A phenylalanine in the tail of this target, a HicB-like antitoxin domain-containing protein from Exiguobacterium, formed one edge of a site that also spanned a helix and a short strand. The binder was a 126-residue nanobody. All structures here were modeled, so every effect on binding is a prediction rather than a measurement.

Target sequence: MQKFKYYAVITPDLEDGGFLVRFPDLENVYTEGETLLESVKHAEEVLESMLEVMIDYNDEFSPPSPVSEITIAEGESLVAVEVNVTPKGTTGDFRR

Starting nanobody: QVQLVESGGGLVQAGGSLRLSCAASGRTRSINIVGWFRQAPGKEREIVGAIFSLNGFTYYADSVRGRVTISRDYAQNTVYLQMNSLKPEDTAVYYCAALTSERLRALENLDKIDYWGQGTQVTVSS

Structure prediction before any mutation:
């Protein structure tokens, strides 16, 4: 089991409602939610899942940036997201 | 409320190909992961692969990796399973499934699946 901590940026979607979630250090990791709380829950879930897949496939991914290097726009929120990633089994099945 | 309908199953010769479709209707914006499962006679339902709705990332079980491709048509709310080089052991009922969470590990527990399709039979003759 390995711990990962990345910052997510949450942006209100003023046109369609809800909230958009992106990870500045992980361009292919993003999600959304209807409420702020749901978007945070989805941020944790998608970070865990995408790290599991990238690790399973031996894909490279950026380490987390310190908070001082992350710039957000007016209206955006910055959230620290911590997940535990459990190594896959030997079969390559998605965590059985 | 989401409804999933599979189509494209049928009888095919070994070595052949099939493309299955999973059409979603209803509140499809809530769907974050779509998975494909299969169940052969006398066996437990097992994962074939999955796709993340927003970013299009895919995952495949080892037993089918290299022989299947999952893709999506975002405009039509349809996810496809392309199966190539089919073998008699691929004979099964194929189900699509949907999760409202982004947690891929939820596919490991069938009770955590939010929506199931009715299934489509695939039969591979030797």
């Amino acid at each position: 089991m390995q711990k990962f901590k990345y910052y997510a940026v949450i942006t209100p979607d003023l046109e369609d409602g809800g909230f958009l979630v992106r990870f500045p250090d992980l361009e292919n990791v993003y999600t959304e939610g209807e409420t702020l709380l749901e978007s945070v829950k989805h941020a944790e879930e998608v970070l865990e899942s995408m790290l599991e897949v990238m690790i399973d496939y031996n894909d490279e991914f950026s380490p987390p940036s310190p908070v001082s290097e992350i710039t957000i726009a007016e209206g955006e929120s910055l959230v620290a997201v911590e997940v535990n990633v459990t190594p896959k089994g030997t079969t390559g099945d998605f965590r059985r | 409320q989401v409804q999933l309908v599979e189509s494209g199953g049928g009888l095919v010769q070994a070595g052949g190909s099939l493309r299955l479709s999973c059409a979603a209707s209803g509140r499809t914006r809530s769907i974050n992961i779509v998975g494909w499962f299969r169940q052969a006679p006398g066996k437990e339902r097992e994962i074939v692969g999955a796709i993340f709705s927003l970013n299009g990332f895919t995952y495949y079980a080892d037993s089918v990796r290299g022989r299947v491709t999952i893709s999506r048509d975002y405009a039509q709310n349809t996810v496809y399973l392309q199966m190539n080089s089919l073998k008699p052991e691929d004979t099964a009922v194929y189900y699509c499934a949907a999760l409202t969470s982004e947690r891929l590990r939820a596919l490991e527990n069938l009770d955590k699946i939010d929506y199931w399709g009715q299934g489509t039979q695939v039969t591979v003759s030797s």

Numbering runs sequentially along each chain, not by an antibody scheme. Initially, the binder's CDR2 lay against target N28, Y30 to E32 and the helix around M50, while CDR3 reached from target T31 along the helix to F94. Each candidate made one change to the parent, the best design up to that point.

## Candidate 1: S53->W

S53->W in CDR2 was predicted to be favorable for binding. Neither serine nor tryptophan kept a lasting contact with the target, so the contacts did not explain the gain. The large ring may have helped shape the loop. W53 was carried forward.

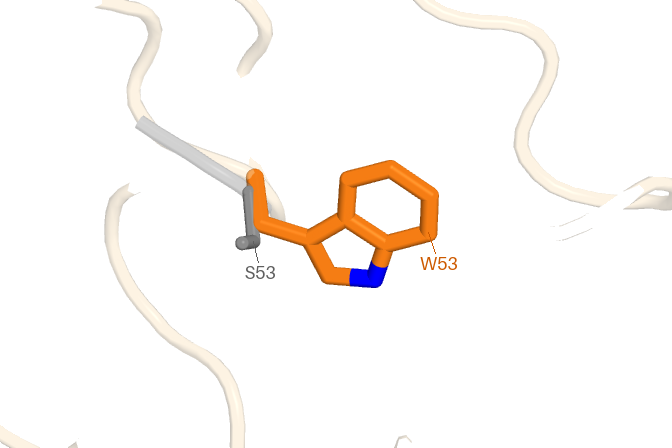
S53->W, with no target residue near enough to draw; close-ups show the old side chain in gray, the new one in orange and target residues in blue. Here and below, any dashes link polar atoms that lie close in one sampled model; the text counts only contacts that most of the models share.

## Candidate 2: R105->P

Next to the parent, the R105->P variant was predicted to bind far worse. This CDR3 arginine had formed a salt bridge with target E52 and a hydrogen bond to the backbone of target T86. Proline kept neither. It also restricts the backbone and lacks an amide hydrogen, so it may have distorted the loop. R105 stayed.

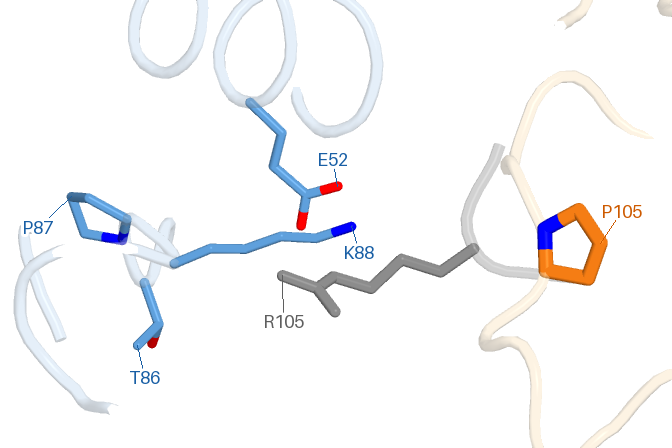
R105->P beside target E52, T86, P87 and K88.

## Candidate 3: L54->Y

Introduced into the parent, L54->Y in CDR2 produced a large loss in predicted binding. Leucine had rested against target Y30 and T31. Tyrosine touched target Y30 and E32 and hydrogen-bonded to Y30 through the backbone. Other contacts shifted, and binder R65 lost its salt bridge to target D56, suggesting that the ring forced a less suitable fit. L54 stayed.

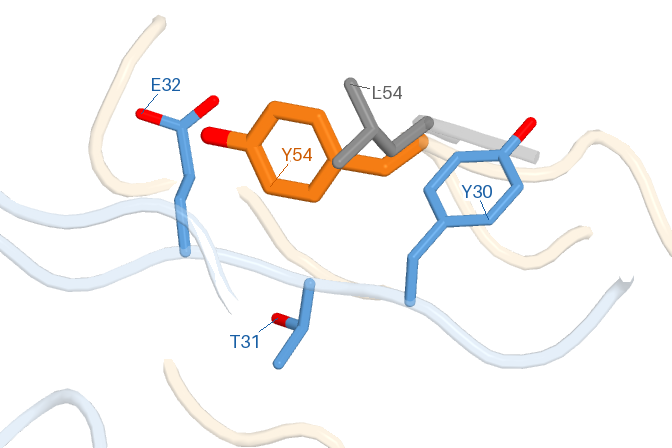
L54->Y beside target Y30, T31 and E32.

## Candidate 4: F57->Y

The modeled effect of F57->Y in CDR2 on binding was favorable. Tyrosine preserved the ring's contacts with target M50, V53 and M54, and its hydroxyl could add a hydrogen bond, seen here with target D59. It probably suited a nonpolar patch with a polar rim. Y57 was carried forward.

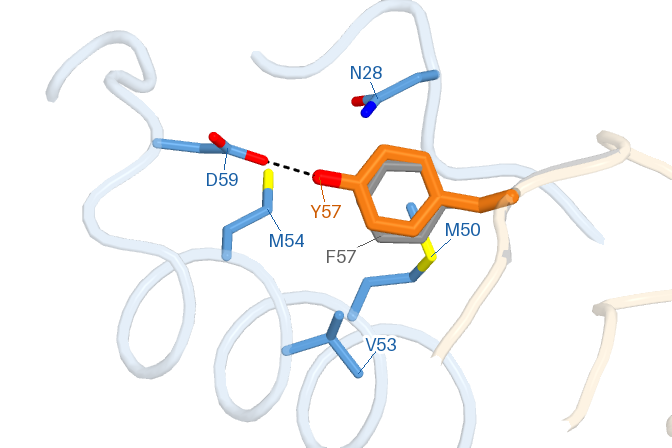
F57->Y among target N28, M50, V53, M54 and D59.

## Candidate 5: L104->F

L104->F in CDR3 was predicted to be strongly unfavorable for binding. Both residues made a backbone hydrogen bond to target S49. Phenylalanine also pressed against target S49, V53 and F94, and binder I47 and Y59 gained contacts too. The added contacts did not explain the loss, though the ring may have fitted awkwardly. L104 stayed.

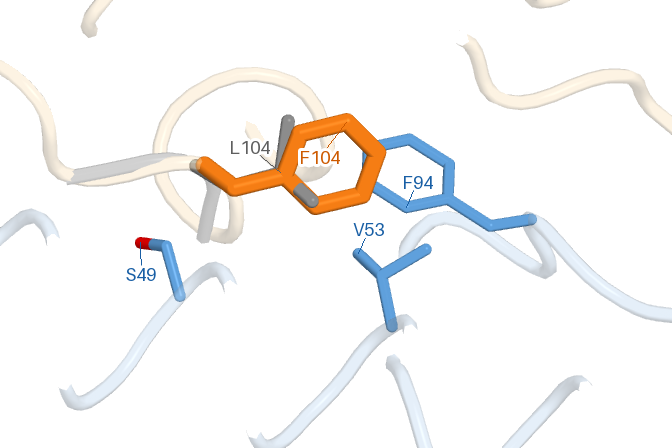
L104->F beside target S49, V53 and F94.

## Candidate 6: E102->D

Compared with the parent, the E102->D variant was expected to bind worse. This CDR3 glutamate had hydrogen-bonded to target T31, lain against T31, H42, E45 and V46, and made backbone hydrogen bonds with E45 and S49. Aspartate kept the hydrogen bonds but lost the packing against T31 and H42. Its shorter chain also put negative charge near target E45, a likely penalty. E102 stayed.

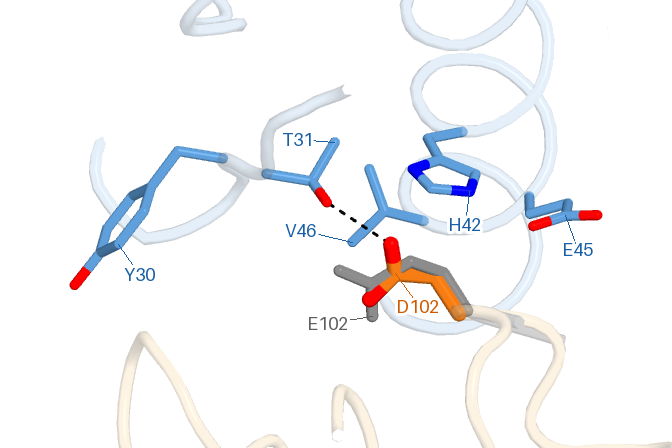
E102->D among target T31, H42, E45 and V46.

## Candidate 7: N32->K

In the parent, N32->K in CDR1 produced a gain in predicted binding. Asparagine had only grazed target T31 and H42, whereas lysine formed a salt bridge with target E32. A long, positive side chain plausibly suited this acidic spot, even though binder E102 lost touch with target H42. K32 was carried forward.

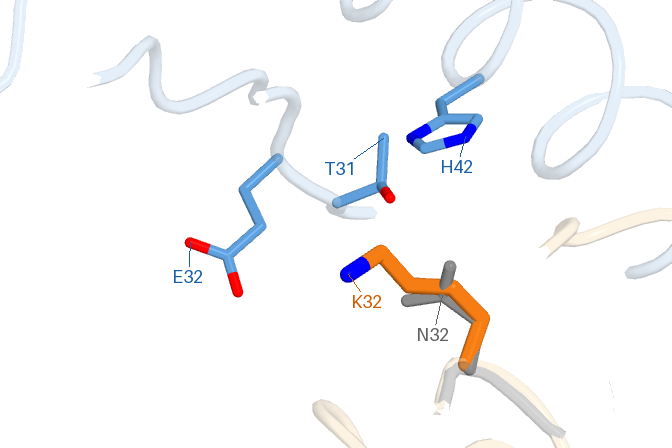
N32->K near target T31, E32 and H42.

## Candidate 8: E108->L

The computed effect of E108->L in CDR3 on binding was about neutral. Glutamate had leaned on target F94, while leucine found no regular partner. That contact apparently contributed little, and a nonpolar replacement did not exploit the aromatic ring. E108 stayed.

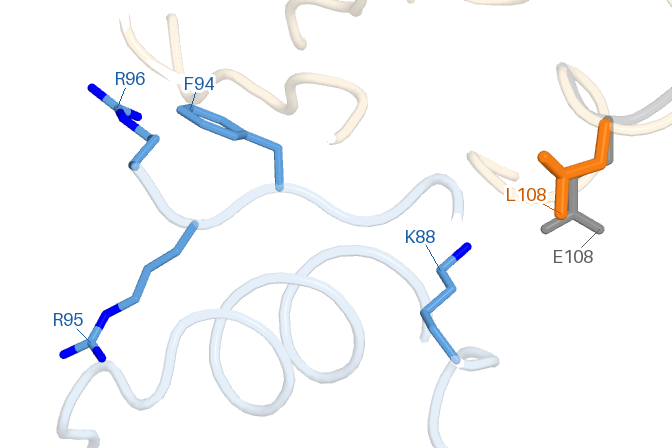
E108->L near target K88, F94, R95 and R96.

## Candidate 9: R103->N

R103->N in CDR3 was predicted to be roughly neutral for binding. Both side chains lay against target E45. With asparagine, binder N55 also touched target M50 and binder E102 regained target H42. Arginine's charge seemed dispensable despite its acidic neighbor, but R103 stayed.

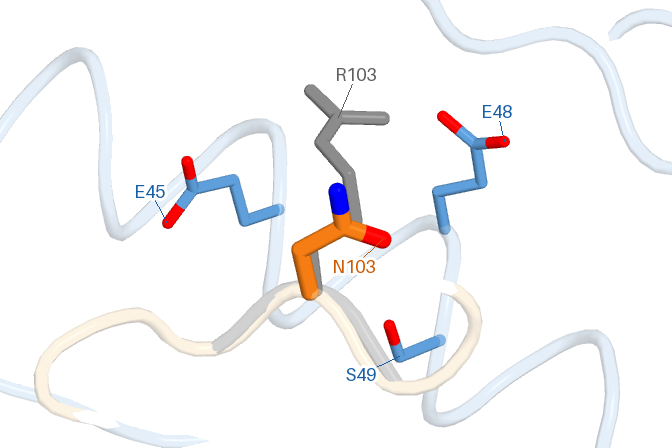
R103->N beside target E45, E48 and S49.

## Candidate 10: L104->S

Next to the parent, the L104->S variant was predicted to bind worse. Serine kept the backbone hydrogen bond to target S49 and added another to the same residue. As with phenylalanine, extra contact did not help. Leucine's moderate nonpolar bulk may have supported CDR3 in a way neither replacement could. L104 stayed.

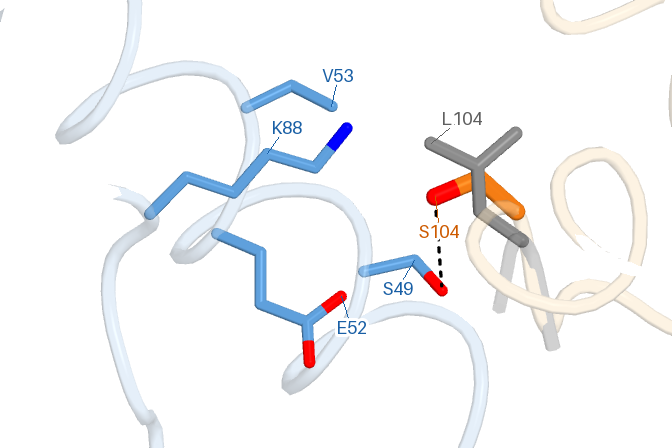
L104->S near target S49, E52, V53 and K88.

## Candidate 11: N55->K

Introduced into the parent, N55->K in CDR2 produced a large drop in modeled binding. Asparagine had hydrogen-bonded to the backbone of target N28 and touched target Y30. Lysine touched both but lost the bond, while binder F52 parted from target V46 and binder L54 from target E32. The short amide probably helped seat the whole loop. N55 stayed.

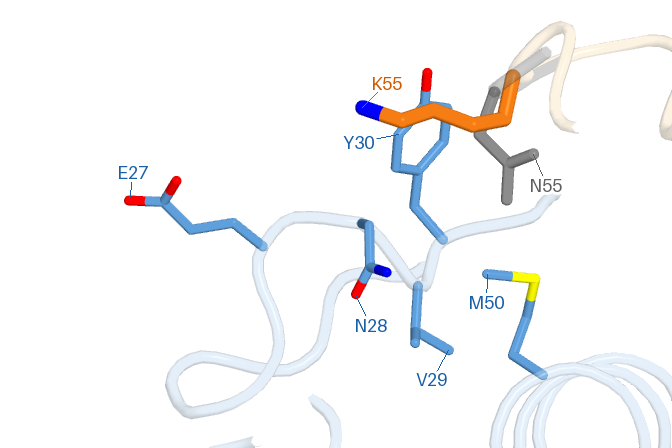
N55->K beside target N28, V29 and Y30.

## Candidate 12: E102->K

The predicted effect of E102->K on binding was strongly detrimental. Glutamate had linked target T31 with the helix at E45, V46 and S49. With lysine, the complex could not be modeled reliably, so no new contacts could be assigned. A longer, oppositely charged side chain presumably did not suit this junction. E102 stayed.

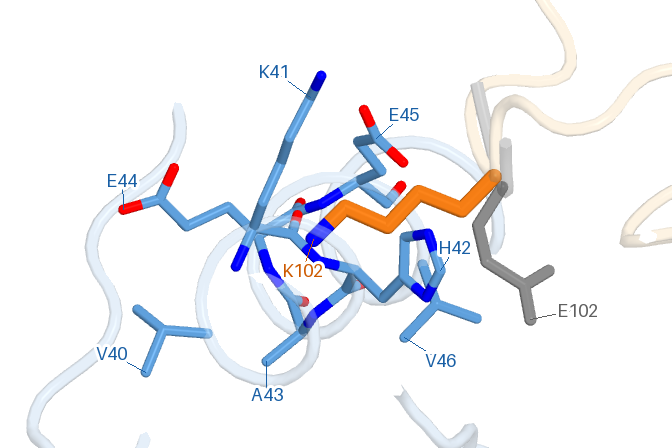
E102->K, overlaid on the parent's pose, near target H42, E45 and V46.

## Candidate 13: L104->N

L104->N was expected to be very unfavorable for binding. The backbone hydrogen bond to target S49 survived again, but contacts moved elsewhere. Binder F52 traded target V46 for V53, binder L54 left target T31 and E32, and binder R105 gained a salt bridge to target D56. Together with the earlier replacements, this suggested that leucine's shape and nonpolar character helped position the binder. L104 stayed.

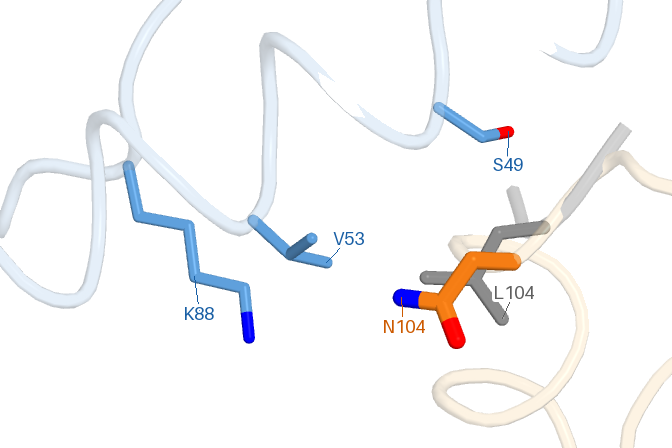
L104->N near target S49, V53 and K88.

## Candidate 14: L54->F

Relative to the parent, the L54->F variant was predicted to bind worse. Phenylalanine touched target Y30, T31 and E32, just as leucine had. Binder K32 gained contact with target H42, but binder Y57 lost target M54. Since tyrosine had also fared poorly, this stretch of the target seemed to prefer a smaller, branched side chain to a ring. L54 stayed.

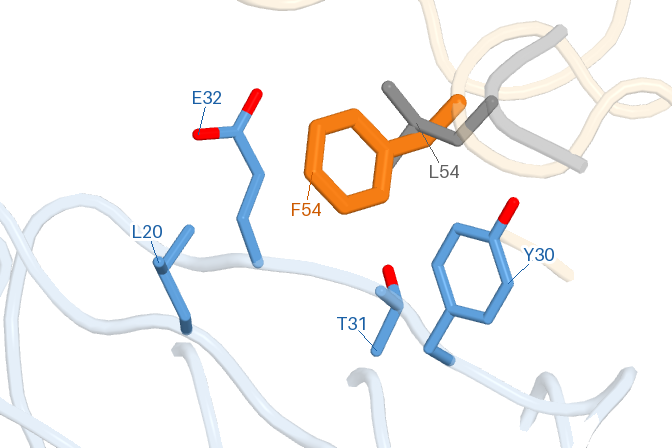
L54->F beside target L20, Y30, T31 and E32.

## Candidate 15: R105->D

In the parent, R105->D produced little net change in predicted binding. Aspartate gave up the salt bridge to target E52 and the hydrogen bond to target T86, and sat near the like charge of target E48. The contacts did not explain this tolerance. It suggested that proline's penalty had come from the backbone more than from losing arginine's bonds. R105 stayed.

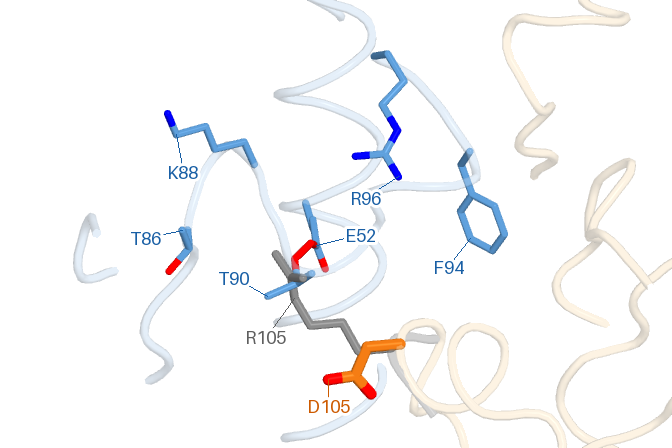
R105->D near target E52, T86, K88 and F94.

## Candidate 16: E102->H

The modeled effect of E102->H on binding was sharply detrimental. Histidine reproduced glutamate's hydrogen bonds and packing and also touched target H42. However, binder K32 and L54 both lost their contacts with target E32. Alongside aspartate and lysine, this implied that the position needed glutamate's particular combination of reach, shape and charge. E102 stayed.

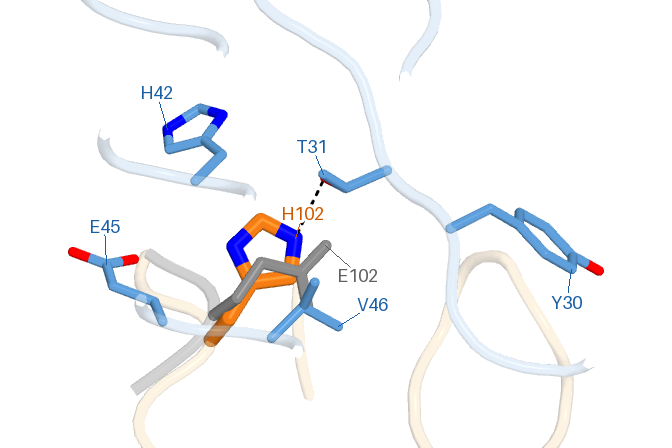
E102->H among target T31, H42, E45 and V46.

## Candidate 17: F52->S

F52->S in CDR2 was predicted to be unfavorable for binding. Phenylalanine had covered target V46, S49 and M50, which serine no longer reached. Binder N55 gained a hydrogen bond to the backbone of target Y30, but binder Y57 lost target M54 and D59, and binder Y60 lost its backbone hydrogen bond to target Y57. The ring probably both covered the helix and steadied its neighbors. F52 stayed.

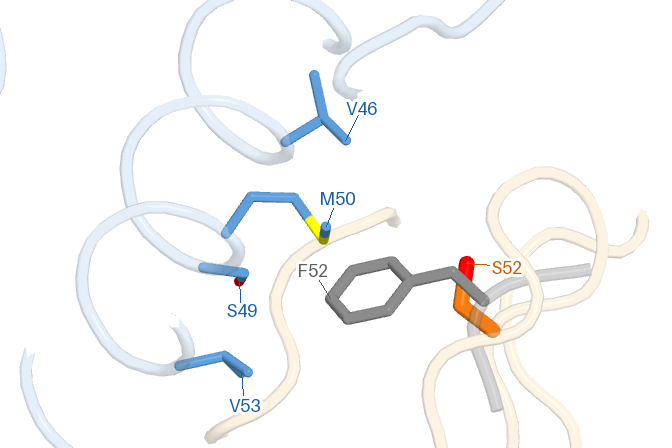
F52->S beside target V46, S49, M50 and V53.

## Candidate 18: K32->R

Next to the parent, the K32->R variant was predicted to bind about equally well. Arginine only brushed target T31, E32 and H42, without lysine's salt bridge, and binder L54 lost contact with target Y30. Positive charge in this area may therefore have mattered more than that particular bridge. K32 stayed.

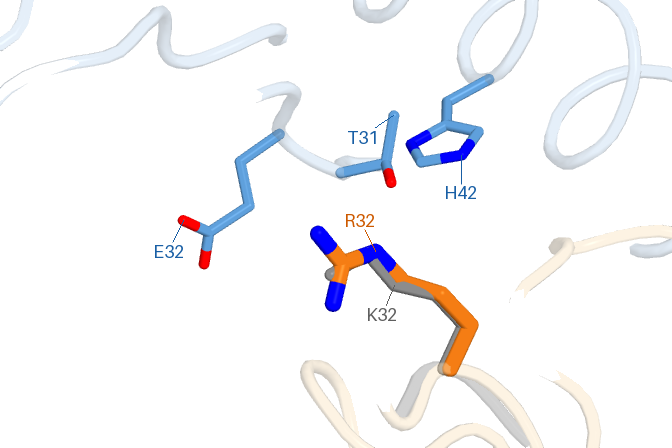
K32->R near target T31, E32 and H42.

## The resulting design

The best design was candidate 7, which combined S53->W, F57->Y and N32->K. It was predicted to bind far better than the starting nanobody, and its interface was modeled with confidence.

Final nanobody: QVQLVESGGGLVQAGGSLRLSCAASGRTRSIKIVGWFRQAPGKEREIVGAIFWLNGYTYYADSVRGRVTISRDYAQNTVYLQMNSLKPEDTAVYYCAALTSERLRALENLDKIDYWGQGTQVTVSS

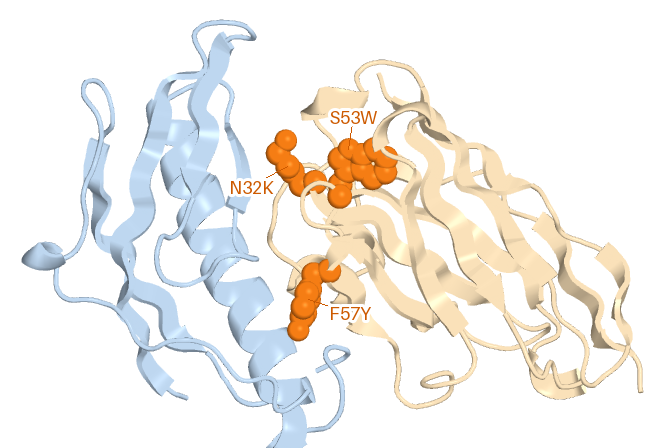
The final complex, with the target in pale blue, the binder in pale orange and the side chains that differ from the start as orange spheres.

## What the target wanted

The predictions favored an interface carried by CDR2 and binder positions 102 and 104 of CDR3. Against the target helix, they preferred an aromatic ring at binder position 52, over target V46 and M50, and tyrosine at 57, covering target M50, V53 and M54 while reaching D59. Along target N28 to E32, they preferred leucine at binder position 54, asparagine at 55, and lysine or arginine at 32. Tryptophan at 53 helped without lasting target contact.

In CDR3, the models favored glutamate at 102, between target T31 and the helix, and leucine at 104, beside target S49. Every replacement tried at either position lowered predicted binding. Binder positions 103, 105 and 108 each tolerated a very different side chain.

The predictions argued against rings at binder position 54, a ring or polar side chain at 104, serine at 52, lysine at 55 and proline at 105. Extra contacts alone were a poor guide, since several candidates gained them and were still expected to bind worse.